The target is a copper-binding protein from Alphaproteobacteria.

Target sequence: MRKILYLFLTLLISSAAFADKNMKIGKKGKISDVTRTIQVKMYDNYYEPNSFSFKKGETVKFEVINAGELVHEFNIANAMLHLKHQPEMSKMVEHEILLPDSIDKEKMKNMGKTDHAMGHAHSNSVLLSPNEKGTIIWKFVNAVNIEIACNVPGHYQDGMIAAVNLN

Starting minibinder sequence: MIVEKIKKMSDDEIVDLANDVVDYLDVDADTFKLKPTIGDGFALRLYNKKGLVMIVFFLKNGKWAYYDPDKKTITIPELIDKIILK

Predicted starting complex, target first:
Amino acid sequence: MRKILYLFLTLLISSAAFADKNMKIGKKGKISDVTRTIQVKMYDNYYEPNSFSFKKGETVKFEVINAGELVHEFNIANAMLHLKHQPEMSKMVEHEILLPDSIDKEKMKNMGKTDHAMGHAHSNSVLLSPNEKGTIIWKFVNAVNIEIACNVPGHYQDGMIAAVNLN
Amino acid sequence: MIVEKIKKMSDDEIVDLANDVVDYLDVDADTFKLKPTIGDGFALRLYNKKGLVMIVFFLKNGKWAYYDPDKKTITIPELIDKIILK
């Protein structure tokens, strides 16, 4: 009998290692290294707070709540990666995985089995329906030109961006 | 509330709604599908011979939105009652 559960666990480990290869935005942090916890509220179409200042190499825990009426993303990246991510989000809309005010989590899970982008399983982001909460622990090592942004189609262009200053 | 109105519409009234949306958006659409969404609203998919032209969302809170697959954007207009209350 195949040990599908073991293969899935191995793939999760590989996914974490794959995320670490994107060193210019940092990497997933360890909870034991967290130096501060930041509460973030997402509204339609902005963040509170809308700017952050951290030390280079700092590990930060973000506790994010969507307090708006629309679906929003909290994504830690640079401008080029945000723009590259936006076509993936557009495909989620076209497949009705991503609606303006809700997420079809069952469809997202099922399509993520055959198209990884459709599952929205990124260590640097959370995608939240109204009233949902998410957590990211992020280490800002080798991170340059970071901005936190929402890549729901149209929201980045509306200015749903939070500045990140690393000093 | 547009979602509650749609729930009560006949097939002919739904066709009228789709035509009003097509005219308002000024899009080249020949056929449509209207289905409930997981978000307790409705999605109106508009098509022509080339494929998907637009997805129009009627939201639970009474707002509406539309997705343009060519521009890859969602727009949330403020004047939903203007289509219904002409």

All structures and shifts in binding described here are computed predictions, unchecked by experiment.

Trial 1. What happens with leucine in place of the binder's Phe57, which rests against target Val93, Leu99 and Pro100?

Result: The change is predicted to be very damaging, and the starting design remains the running best. No reliable bound arrangement emerges, perhaps because leucine cannot fill this hydrophobic patch.

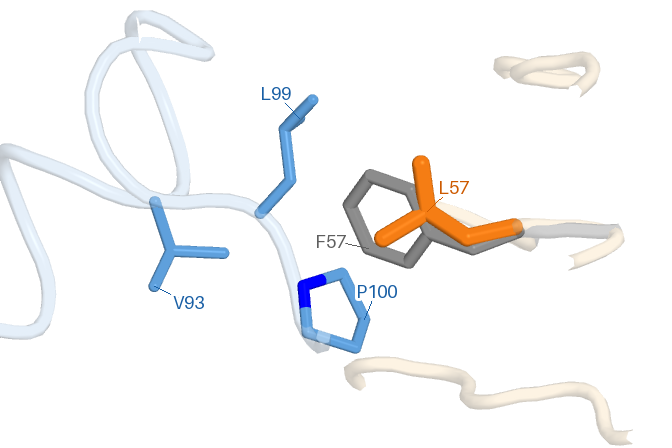
Leucine (orange) in place of Phe57 (gray), overlaid on the earlier pose, with target Val93, Leu99 and Pro100 (blue). Throughout, dashed lines are the polar contacts of just the one model drawn; the text follows the consensus of the predictions, so the two can differ.

Trial 2. What about leucine in place of Thr37, which touches target Leu99, and lysine in place of Asn61, which grazes target Glu69?

Result: This variant is expected to be a weaker binder and is dropped. Leu37 reaches target Glu96 as well as Leu99, while Lys61 finds no lasting partner. These contacts leave the decline unexplained.

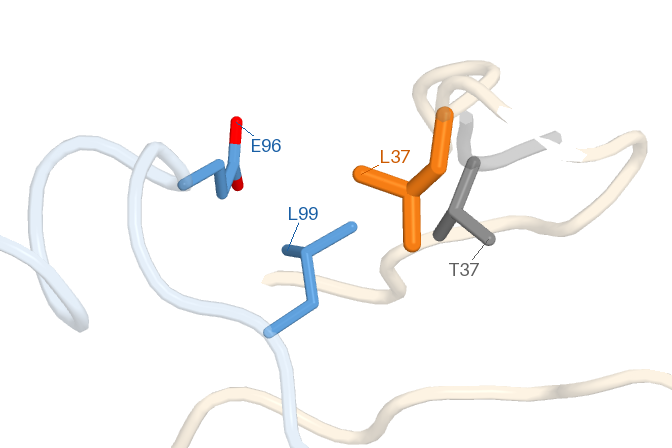
Leucine in place of Thr37, with target Glu96 and Leu99.

Trial 3. Binder Arg45 forms a salt bridge with target Glu96 and a hydrogen bond to the Glu94 backbone, while binder Ala65 meets target Pro100. What follows from leucine in place of Arg45 and serine in place of Ala65?

Result: The pair is predicted to be harmful and is discarded. Both new residues only brush the target, and binder Ile74 leaves target Val93. Losing arginine's polar bonds probably contributes.

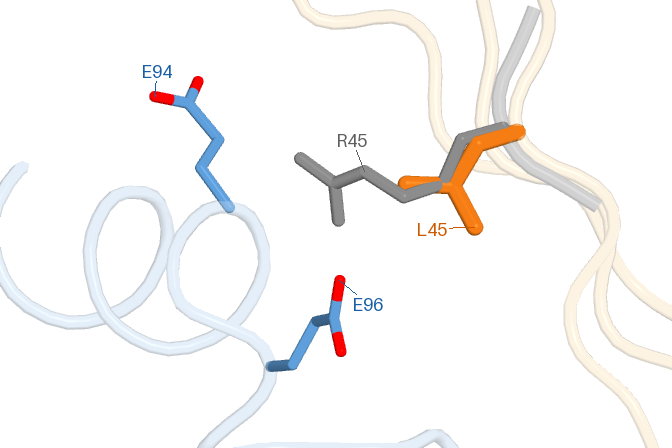
Leucine in place of Arg45, with target Glu94 and Glu96.

Trial 4. Binder Tyr67 lies against target Ser90, Val93 and Glu94, hydrogen-bonding to the last. How does leucine in place of Tyr67 fare alongside asparagine in place of Arg45, the partner of target Glu94 and Glu96?

Result: A much weaker binder is expected, so neither change stays. The complex cannot be modelled with confidence, possibly because both hydrogen bonds to target Glu94 are removed together.

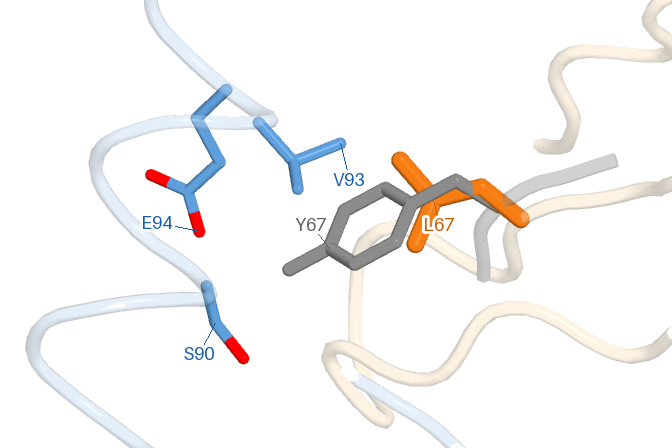
Leucine in place of Tyr67, with target Ser90, Val93 and Glu94.

Trial 5. What comes of aspartate in place of Lys50, which has no stable target contact, and histidine in place of Thr73, which skims target Pro153?

Result: The pair is predicted to be advantageous and joins the running best. His73 settles against target Gly154, while Asp50 stays unengaged. The ring may reach this target loop better, though neither change is tested alone.

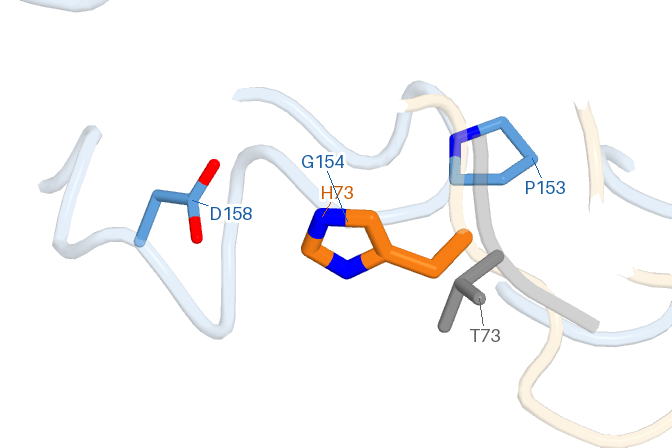
Histidine in place of Thr73, with target Pro153, Gly154 and Asp158.

Trial 6. Binder Phe57 covers target Val93, Leu99 and Pro100; binder Tyr67 now touches target Val93, Glu94 and Pro153. What about tyrosine in place of Phe57 and histidine in place of Tyr67?

Result: Predicted to be very harmful, both changes are dropped. Tyr57 loses target Val93, and target Glu94 loses its hydrogen bond from position 67 and its salt bridge with binder Lys72. Merely keeping aromatic rings seems insufficient.

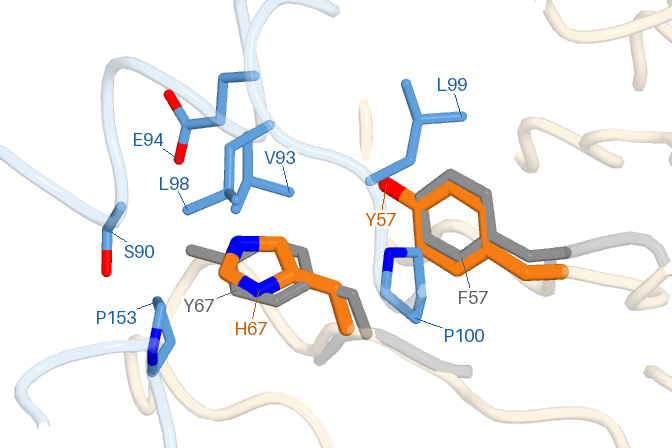
Histidine in place of Tyr67 and tyrosine in place of Phe57, with target residues including Ser90, Val93, Glu94 and Pro100.

Trial 7. How does the binder respond to leucine in place of Lys60, which grazes target Asp101, and glutamine in place of Ile76, which rests on target Leu70?

Result: The pair is predicted to be tolerated, without gain, and is not kept. Leu60 has no lasting contact, Gln76 only brushes the target, and binder Lys63 loses its salt bridge to target Glu69. Binder Pro77 now meets target Leu70, perhaps compensating.

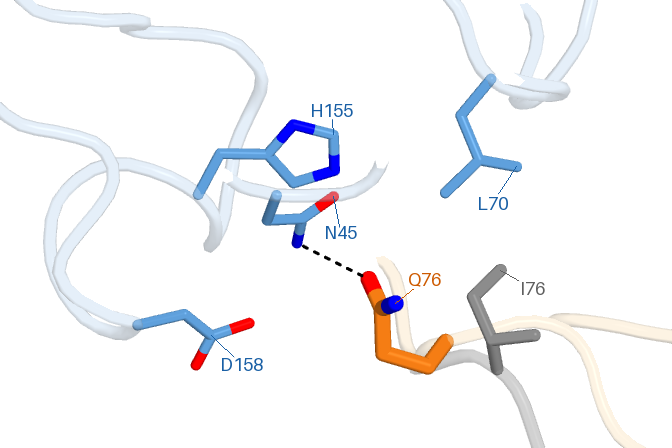
Glutamine in place of Ile76, with target Asn45, Leu70, His155 and Asp158.

Trial 8. What happens with proline in place of Ala65, against target Pro100, and arginine in place of Tyr67, against target Val93, Glu94 and Pro153?

Result: The variant is expected to be a far weaker binder and is set aside. It has no dependable placement on the target. Proline may disrupt the strand carrying both positions, and arginine may pack less well than tyrosine.

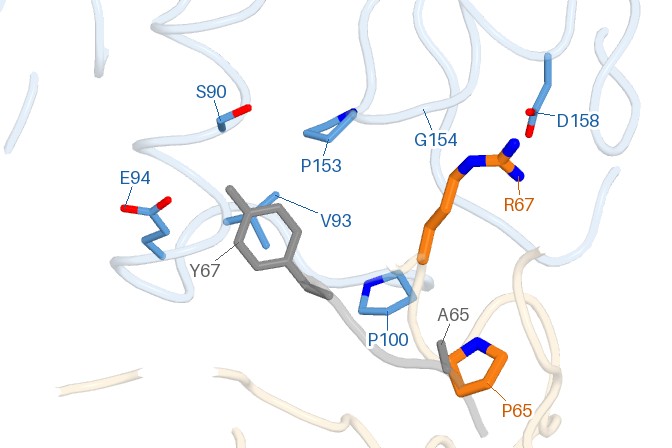
Arginine in place of Tyr67 and proline in place of Ala65, overlaid on the earlier pose, with target residues including Val93, Glu94, Pro100 and Pro153.

Trial 9. What does asparagine in place of Arg45 do alone, given arginine's bonds to target Glu94 and Glu96?

Result: It is predicted to be damaging, so arginine stays. Asn45 scarcely reaches target Glu96, and binder Phe57 and Ile74 lose target Val93. Binder Lys35 picks up a salt bridge to Glu96, apparently too little to replace the long, charged arginine.

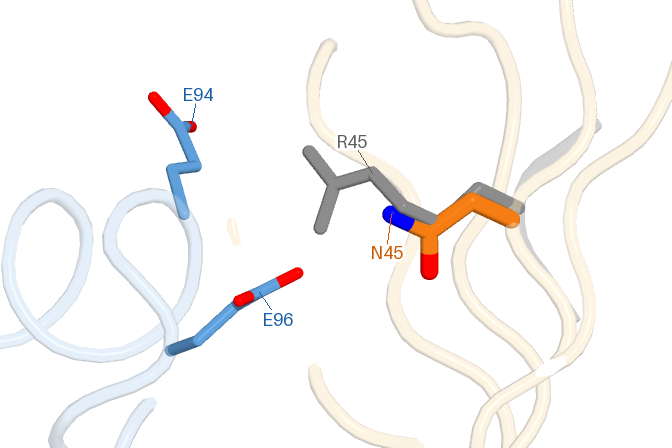
Asparagine in place of Arg45, with target Glu94 and Glu96.

Trial 10. In the present running best, what follows from leucine in place of Phe57, which still covers target Val93, Leu99 and Pro100?

Result: Again a much weaker binder is expected, and the change is discarded. Leu57 retains only target Pro100, suggesting that the patch needs a broader side chain.

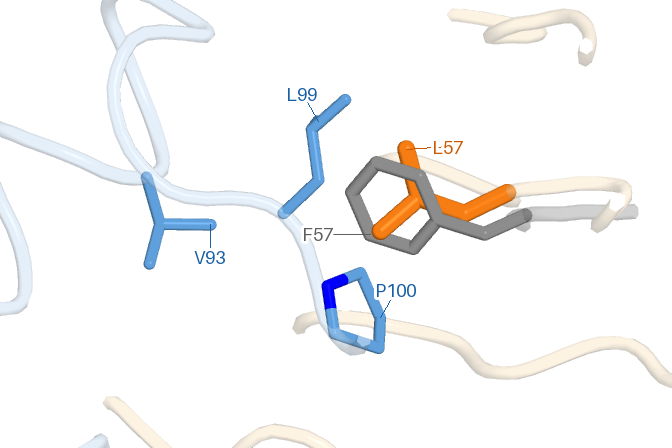
Leucine in place of Phe57, with target Val93, Leu99 and Pro100.

Trial 11. What about tryptophan in place of Phe57, over those same three target residues?

Result: This change is predicted to be helpful and enters the running best. Trp57 touches target Val93 and Pro100 but not Leu99. Binder Ile55 replaces Ile74 against target Val93, and binder Arg45 adds packing against target Glu96. The larger ring system plausibly fits the patch more snugly.

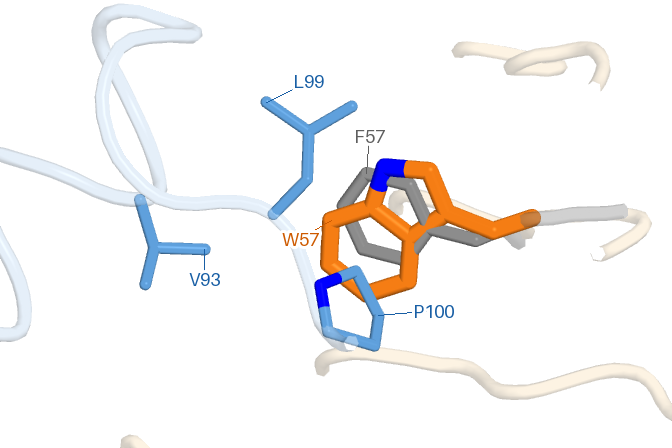
Tryptophan in place of Phe57, with target Val93, Leu99 and Pro100.

Trial 12. What comes of threonine in place of both Leu59 and Ile76, which touch target Pro100 and Leu70 respectively?

Result: The design is expected to be a weaker binder and goes no further. Thr59 meets target Asp101 instead of Pro100, while Thr76 keeps target Leu70. Smaller, more polar side chains probably bury less hydrophobic surface.

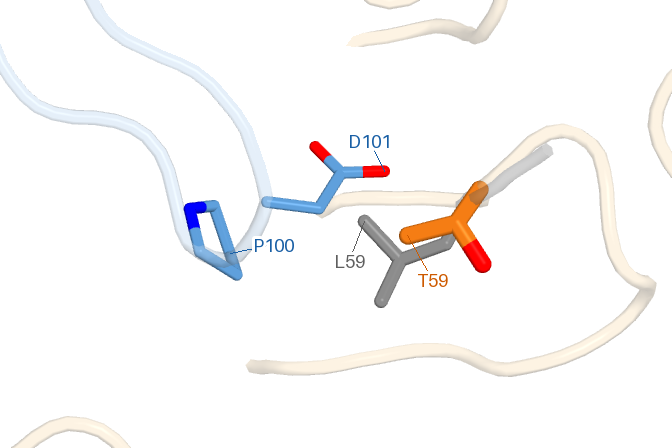
Threonine in place of Leu59, with target Pro100 and Asp101.

Trial 13. How does methionine in place of Ile38, against target Asp104, fare with histidine in place of Arg45, bonded to target Glu94 and Glu96?

Result: Together they are predicted to be harmful, and neither is kept. Met38 preserves its contact, and His45 touches target Glu96 without either of arginine's bonds. That loss likely outweighs new contacts elsewhere, including binder Lys35 pairing with target Glu96.

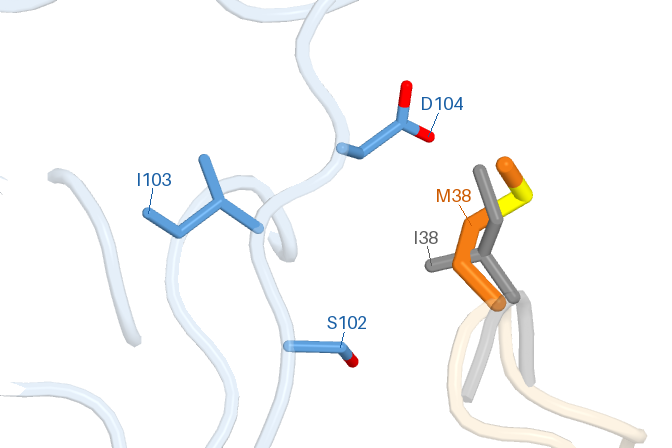
Methionine in place of Ile38, with target Ser102, Ile103 and Asp104.

Trial 14. What happens with glutamine in place of Tyr67, which touches target Val93 and hydrogen-bonds to Glu94, and isoleucine in place of Pro69, which grazes that glutamate?

Result: The combination is predicted to be severely damaging and is dropped. Gln67 only skims target Ser90, Val93 and Pro153, and Ile69 makes no stable contact. The missing tyrosine ring and hydrogen bond are the likeliest cause.

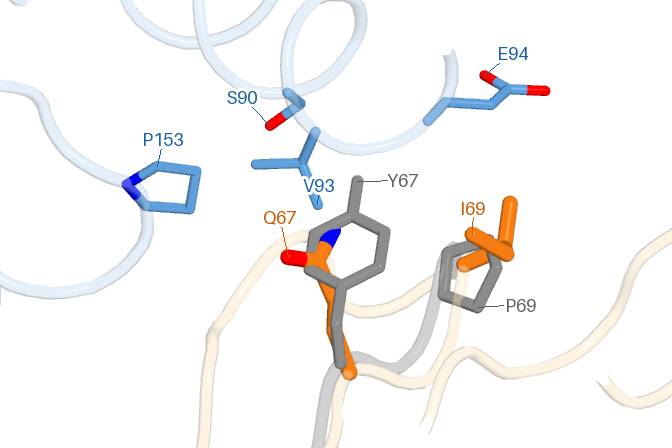
Glutamine in place of Tyr67 and isoleucine in place of Pro69, with target Ser90, Val93, Glu94 and Pro153.

Trial 15. What about tyrosine in place of Ile83, a binder loop residue with no lasting target contact?

Result: Predicted to be harmless but no better, it is not carried forward. Tyr83 is also unengaged, which probably explains the indifference, although binder His73 gains contact with target Gln157.

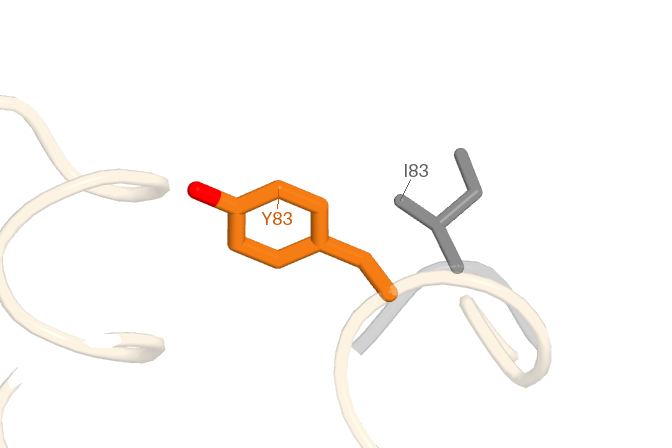
Tyrosine in place of Ile83, with no target residue near enough to draw.

Trial 16. Binder Pro69 grazes target Glu94, while binder Lys72 forms a salt bridge with it and touches target Ser90. What follows from lysine in place of Pro69 and glutamate in place of Lys72?

Result: This variant is expected to be a stronger binder and becomes the running best. Lys69 takes over the salt bridge, and Glu72 hydrogen-bonds to target Ser90. Binder Leu52 and His73 gain target Glu94 and Gln157 respectively. The changes may cooperate, preserving a charge pair while adding a hydrogen bond.

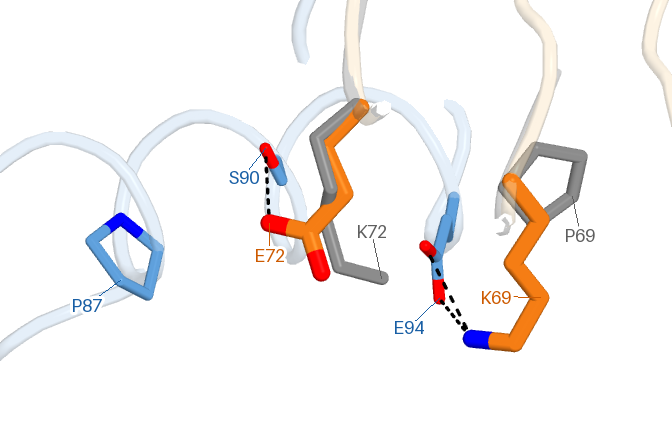
Glutamate in place of Lys72 and lysine in place of Pro69, with target Pro87, Ser90 and Glu94.

Trial 17. What comes of arginine in place of Lys33 and lysine in place of Glu78, where neither original residue consistently touches the target?

Result: The pair is predicted to be tolerated, leaving the running best unchanged. Neither new residue engages the target. Binder Leu59 loses target Pro100 and binder Lys63 loses target Glu69, suggesting that these contacts are dispensable here.

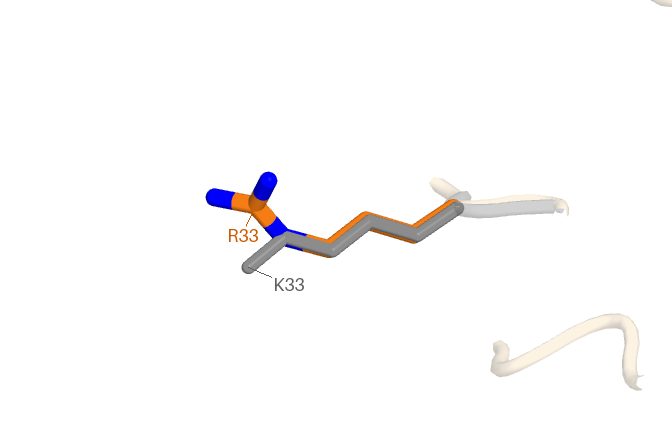
Arginine in place of Lys33, with no target residue near enough to draw.

Trial 18. How does the binder respond to proline in place of Asp68, a strand residue without a stable target contact?

Result: The change is predicted to be very harmful and is rejected. Pro68 stays unengaged, but binder Glu72 loses its hydrogen bond to target Ser90, and binder His73 leaves target Gln157. Proline may distort the backbone that positions them.

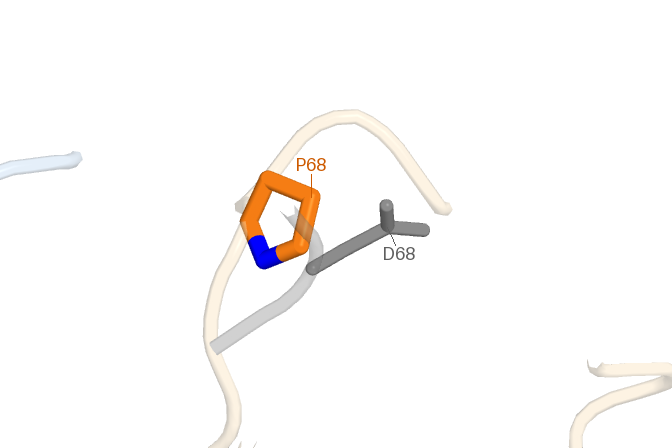
Proline in place of Asp68, with no target residue near enough to draw.

The overall best design comes from trial 16 and carries Asp50, Trp57, Lys69, Glu72 and His73. It is expected to be a much stronger binder than the starting design, and its interface is modelled with confidence.

Final sequence: MIVEKIKKMSDDEIVDLANDVVDYLDVDADTFKLKPTIGDGFALRLYNKDGLVMIVWFLKNGKWAYYDKDKEHITIPELIDKIILK

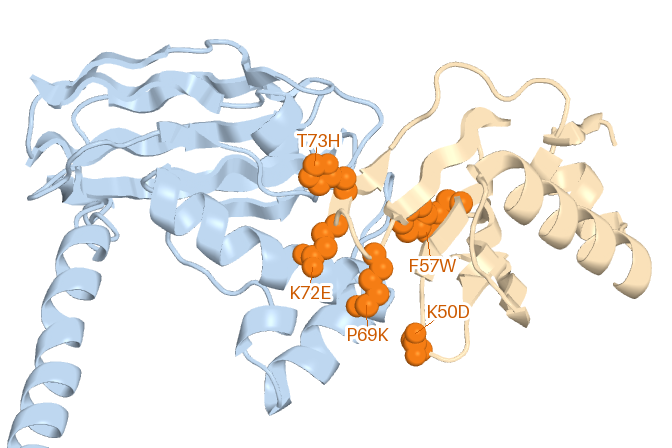
The final complex, with the target pale blue, the binder pale orange and side chains that differ from the start as orange spheres.

The predictions favor a binder that covers the target's hydrophobic Val93 and Pro100 while satisfying its acidic Glu94 and Glu96. On the binder, that means a large aromatic side chain at 57, with tryptophan ahead of phenylalanine, and a long, positive arginine at 45. Tyrosine at 67 appears to supply both packing and a hydrogen bond, though it is never changed alone. Lysine at 69 with glutamate at 72 is favored beside target Glu94 and Ser90, as is histidine at 73 against target Gly154, tested only together with aspartate at 50.

The predictions argue against leucine at 57, shorter side chains at 45, replacing Tyr67, and threonine at both 59 and 76. They also disfavor proline in the strand carrying Tyr67, even at a position with no stable target contact.